The surface this nanobody covers on bacterial large ribosomal subunit protein bL27 is built from short strands and loops. It joins a glycine-rich stretch near the N-terminus to a hydrophobic patch and the C-terminal tail.

Target sequence: MKIYGGQAAVAGNIIVRQRGTSHNPGENVYMGKDHTIHAKIDGVVKFEKKKDNKSFVSVVPFEA

Starting nanobody: QVQLVETGGGLVQAGGSLRLSCAASGSTSSIDVVGWFRQAPGKEREFVATITISRGYTYYADSVKGRFTISRDNGKNMVYLQMHSLKPEDTAIYYCAAGRRFRGINEDYYDYWGQGTQVTVSS

Numbering runs sequentially along each chain, without an antibody scheme. Every structure and effect on binding here is computed, and none is measured. Mutations are always in the binder, and each design is compared with the parent sequence, the best one so far.

At the start, the binder's CDR2 lies against target V44, V60, F62 and E63, while CDR3 meets target G6, A8, V44 and F62. Framework D62 forms a salt bridge with target K46.

## Design 1: G104D+Y109F

In CDR3, G104 grazes target G6, Q7 and A8, and Y109 brushes G6 and Q7. G104D+Y109F is predicted to impair binding, so the parent stays. The binder has no reliable placement. Aspartate may crowd a close approach that glycine allows, though the tyrosine's lost hydroxyl could also matter.

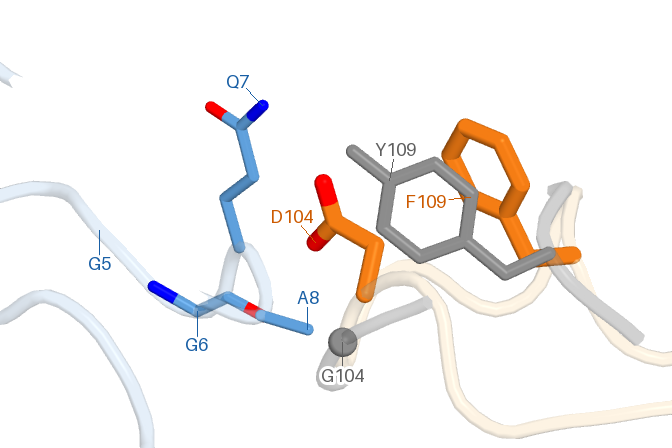
G104D+Y109F beside target G5, G6, Q7 and A8, with old side chains gray, new ones orange and target residues blue. The close-ups each come from a single predicted structure, whose polar contacts are dashed; the text counts only contacts that most of the models share.

## Design 2: Y59W+F102E

Binder Y59 rests on target V44 and V60, and F102 on A8, V44 and F62. Relative to the parent, Y59W+F102E weakens the predicted association and is dropped. No clear binding mode emerges. Glutamate brings charge to a hydrophobic patch, and tryptophan may be too bulky.

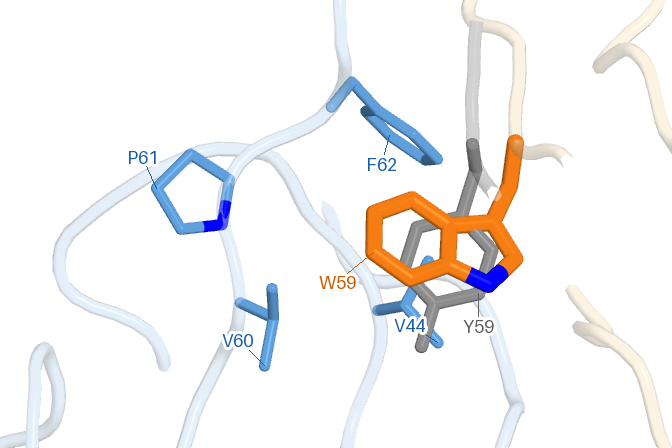
Y59W near target V44, V60, P61 and F62.

## Design 3: T58W+F102L

Binder T58 hydrogen-bonds to the backbone of target E63, while F102 covers A8, V44 and F62. With T58W+F102L, the modelled binder ends up binding better, and this becomes the parent.

W58 keeps the backbone pairing, makes a further hydrogen bond to E63, and lies against E63 and A64. L102 retains only F62. Elsewhere, binder Y57 gains a hydrogen bond to target D42, Y59 reaches F62, and I105 reaches V44. The indole's broad face and the smaller leucine may together let both loops settle more closely.

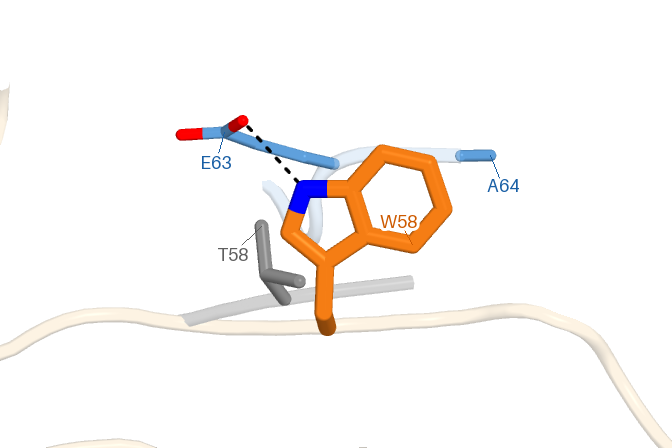
T58W beside target E63 and A64.

## Design 4: R103H+I105T

Binder R103 and I105 form backbone hydrogen bonds with target A8 and G6 respectively, and I105 also presses on G6 and V44. For R103H+I105T, predicted binding is much lower, and the parent stands. The complex becomes uncertain. Threonine may be too polar for V44, although histidine could contribute.

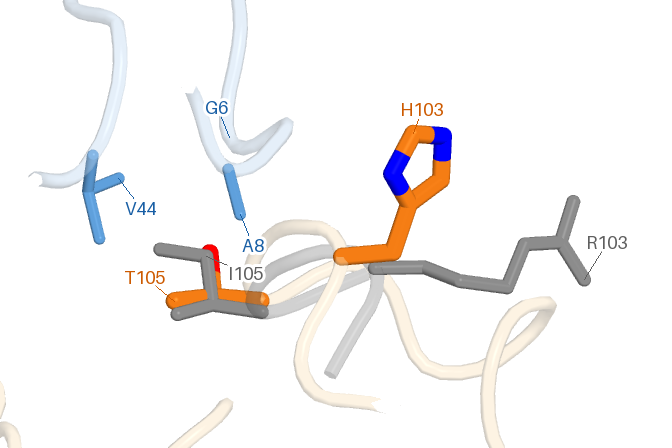
R103H+I105T laid onto the parent's pose, near target G6, A8 and V44.

## Design 5: L102P+G104Q

Binder L102 touches target F62, and G104 skims G6 through A8. L102P+G104Q is expected to impair binding severely and is discarded. No dependable pose remains. Proline restricts the backbone and glutamine adds bulk, so either could distort CDR3.

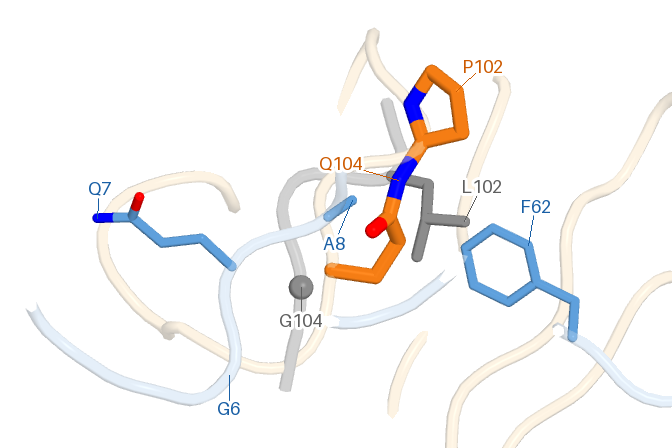
L102P+G104Q near target G6, Q7, A8 and F62.

## Design 6: G56T+I105V

Binder G56 lies at the fringe of target E63 and A64, while I105 contacts G6 and V44. G56T+I105V leaves the predicted association about the same, so the parent is kept. T56 remains peripheral, and V105 preserves both the backbone bond and the packing. Valine apparently supplies enough branched hydrocarbon here.

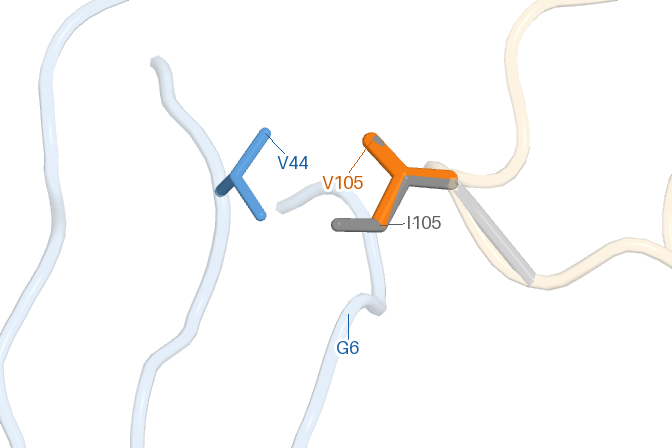
I105V against target G6 and V44.

## Design 7: Y57K+L102V

Binder Y57 hydrogen-bonds to target D42 and lies against D42, F62 and A64; L102 also meets F62. With Y57K+L102V, the binder is predicted to bind much worse, and neither mutation is kept. Its position is unresolved. Lysine could pair with D42 but lacks a flat ring, and valine may fall short of F62.

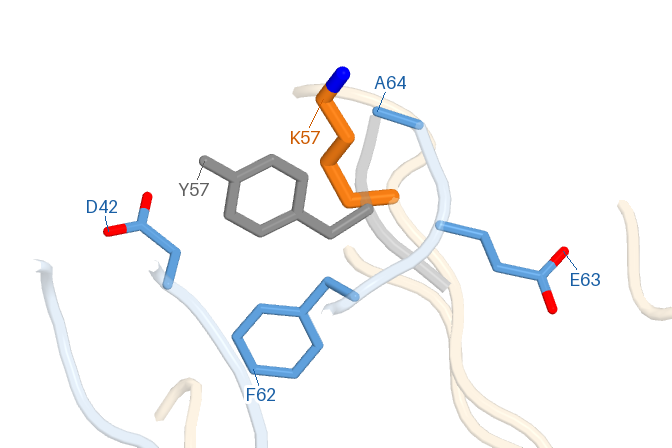
Y57K laid onto the parent's pose, near target D42, F62, E63 and A64.

## Design 8: L102R+Y109N

Binder L102 sits against target F62, and Y109 now leans on Q7. For L102R+Y109N, computed binding is far lower, leaving the parent unchanged. There is no trustworthy pose. A long, charged arginine plausibly suits this hydrophobic site poorly, but asparagine's share is unknown.

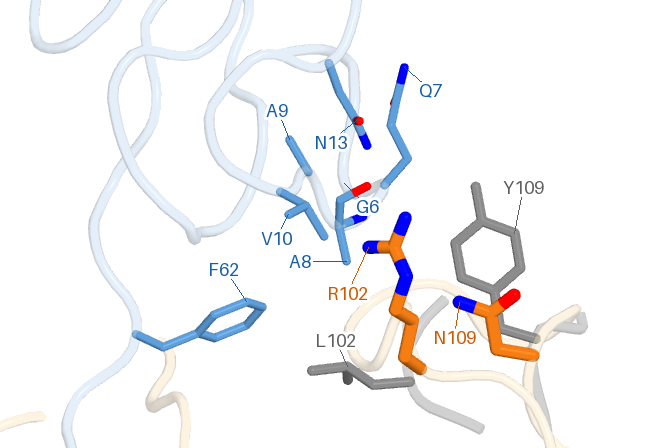
L102R+Y109N laid onto the parent's pose, near target G6 through V10, N13 and F62.

## Design 9: G104K+N106M

Binder G104 passes lightly over target G6 through A8, and N106 hydrogen-bonds to the backbone of G5. G104K+N106M is predicted to impair binding greatly and is set aside. The binder finds no convincing position. Methionine cannot reproduce the amide's hydrogen bonding, and lysine may not fit where glycine does.

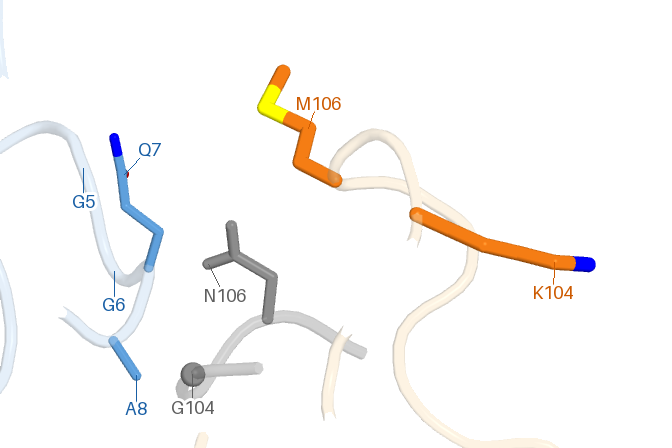
G104K+N106M laid onto the parent's pose, beside target G5 through A8.

## Design 10: Y59F+R100L

Binder Y59 covers target V44, V60 and F62, whereas R100 has no lasting target contact. Relative to the parent, Y59F+R100L strengthens the predicted association, and both mutations carry forward.

F59 keeps those neighbors and adds P61, while L100 still makes no steady contact. Removing the hydroxyl may let the ring nestle into the nonpolar patch, though leucine could help indirectly.

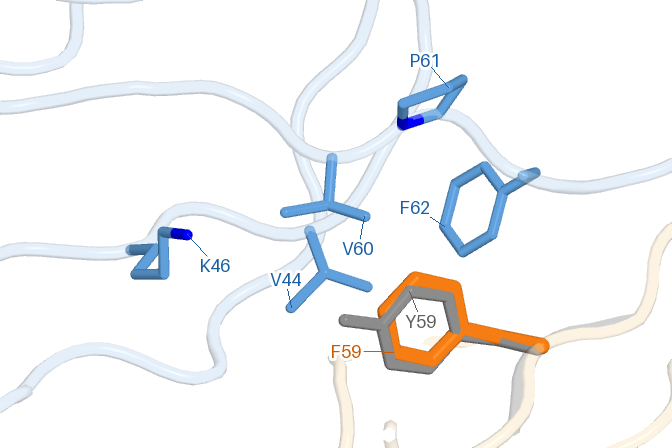
Y59F among target V44, K46, V60, P61 and F62.

## Design 11: G56S+I105A

Binder G56 borders target E63 and A64, and I105 spans G6 and V44. With G56S+I105A, the modelled binder ends up binding far worse, so the parent holds. No arrangement is well supported. Since T56 with V105 is tolerated, the likelier cause is that alanine is too small to pack against V44.

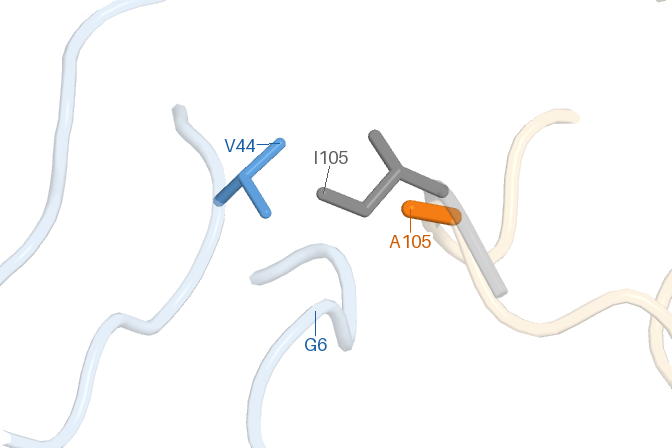
I105A near target G6 and V44.

## Design 12: W58I+Y109D

Binder W58 bonds to target E63 and covers E63 and A64, while Y109 rests on Q7. For W58I+Y109D, predicted binding is higher, making this the parent.

I58 keeps the backbone bond and packing with E63 but loses the extra hydrogen bond and A64. D109 only grazes G6. Binder L102 gains target A8, while Y57 loses A64. These contacts do not readily explain the improvement.

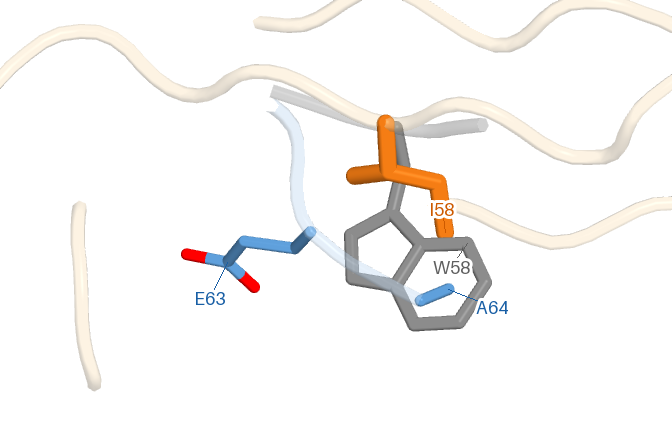
W58I beside target E63 and A64.

## Design 13: Y57F+R103E

Binder Y57 hydrogen-bonds to target D42 and touches D42 and F62; R103 pairs its backbone with A8. Y57F+R103E is expected to impair binding and is not kept.

F57 retains F62 but loses D42, while E103 preserves the backbone bond. The missing hydroxyl is a plausible cause, although the charge reversal may also count.

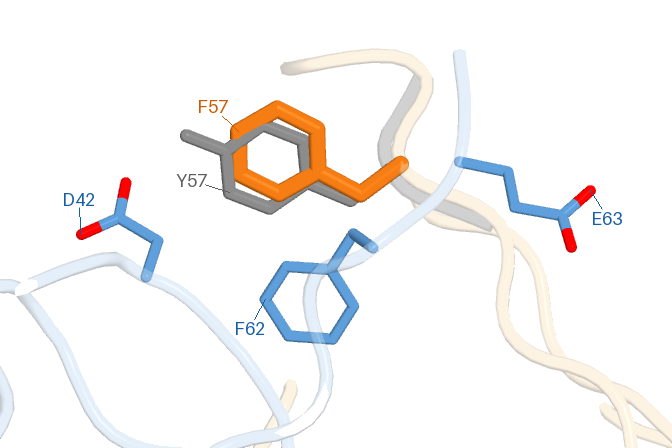
Y57F near target D42, F62 and E63.

## Design 14: Y57I+F59M

Binder Y57 engages target D42 and F62, and F59 lies over V44, V60 and F62. Y57I+F59M greatly weakens the predicted association, and the parent remains.

I57 touches only F62, while M59 keeps the neighbors F59 has. Binder I58 gains target A64, but L102 loses A8. Losing the D42 bond and both rigid rings probably loosens the fit.

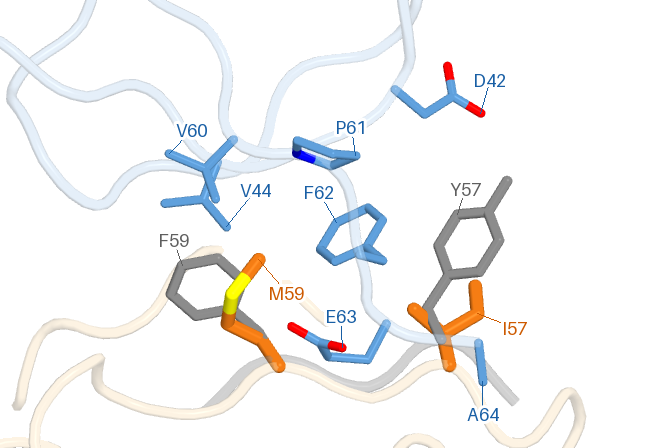
Y57I+F59M near target D42, V44 and V60 through A64.

## Design 15: T52S+I58W

Binder T52 has no persistent target contact, and I58 pairs with and rests on target E63. With T52S+I58W, the binder is predicted to bind better, and it becomes the parent.

W58 recovers A64 and the extra hydrogen bond to E63, while S52 makes no steady contact. Binder Y57 regains target A64 and F59 regains P61, though L102 loses A8. Broader coverage of the tail may help, but design 12 improves while removing this tryptophan, so its value may depend on the accompanying mutations.

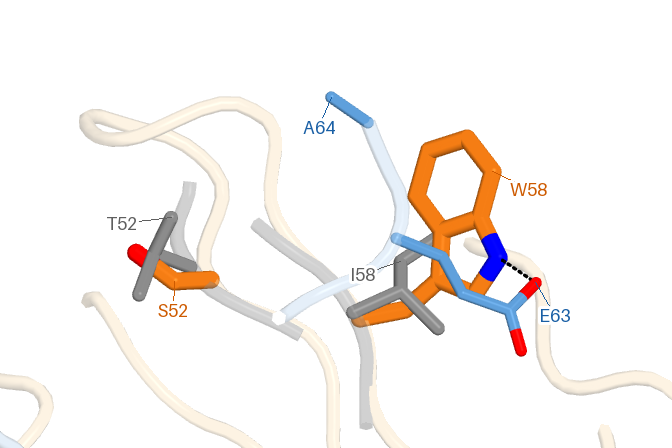
T52S+I58W with target E63 and A64.

## Design 16: G56V+F59L

Binder G56 just reaches target E63 and A64, while F59 covers V44, V60, P61 and F62. For G56V+F59L, computed binding is much lower, and the pair is dropped. The docking is uncertain. Similarly shaped threonine is tolerated at 56, which points tentatively to the loss of the ring at 59.

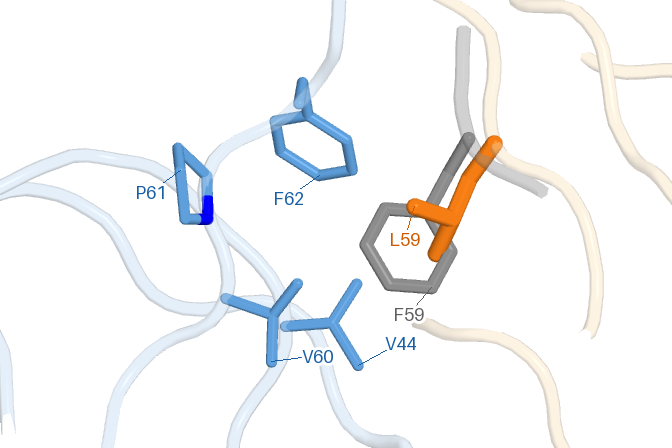
F59L near target V44, V60, P61 and F62.

## Design 17: W58Y+G104Y

Binder W58 lies along target E63 and A64, and G104 lightly contacts G6 through A8. W58Y+G104Y is predicted to impair binding severely, so the parent stays. The binder cannot be placed reliably. Position 58 accepts varied side chains, making crowding at 104 the likelier explanation.

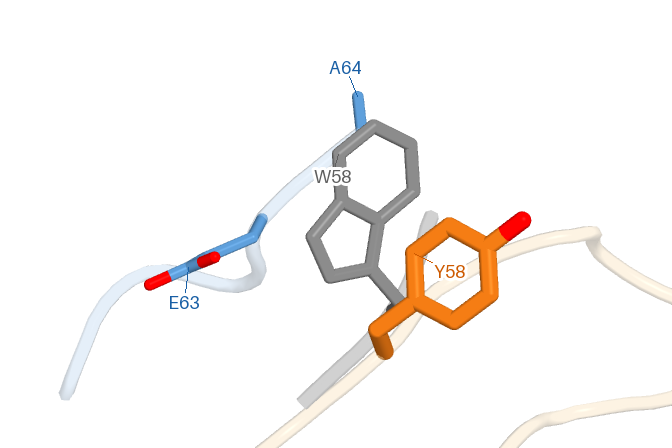
W58Y beside target E63 and A64.

## What the target asks of a binder

The best overall is design 15, carrying T52S+T58W+Y59F+R100L+F102L+Y109D. It is predicted to bind far better than the start, with a confidently modelled interface.

Final nanobody: QVQLVETGGGLVQAGGSLRLSCAASGSTSSIDVVGWFRQAPGKEREFVATISISRGYWFYADSVKGRFTISRDNGKNMVYLQMHSLKPEDTAIYYCAAGLRLRGINEDDYDYWGQGTQVTVSS

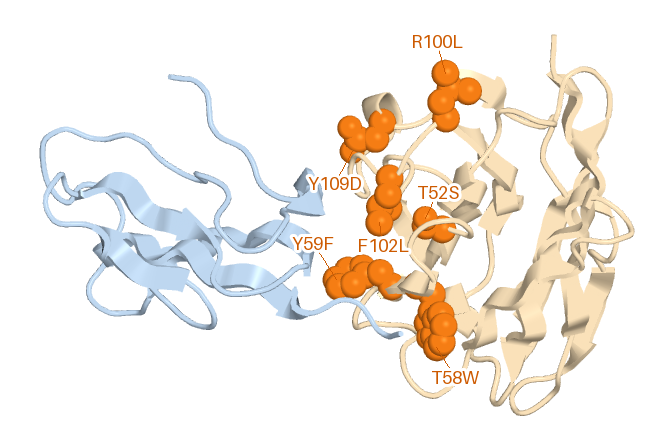
The final complex, with the target pale blue, the binder pale orange and side chains that differ from the start as orange spheres.

In CDR2, the predictions favor tyrosine at 57 to reach target D42 and F62, and phenylalanine at 59 over V44, V60, P61 and F62. Position 58 pairs its backbone with target E63, with tryptophan giving the broadest coverage and isoleucine also serving. Framework Y60 packs against that same glutamate, and framework K65 forms a salt bridge with it.

In CDR3, they favor leucine at 102 against target F62, glycine at 104, and isoleucine or valine at 105 against G6 and V44. Binder R103, I105 and N106 hydrogen-bond to the target backbone at A8, G6 and G5 respectively.

The predictions disfavor charge, proline or valine at 102, any tested side chain at 104, alanine or threonine at 105, and replacing the six-membered rings at 57 and 59. Because every mutation comes with a partner, these preferences remain inferences.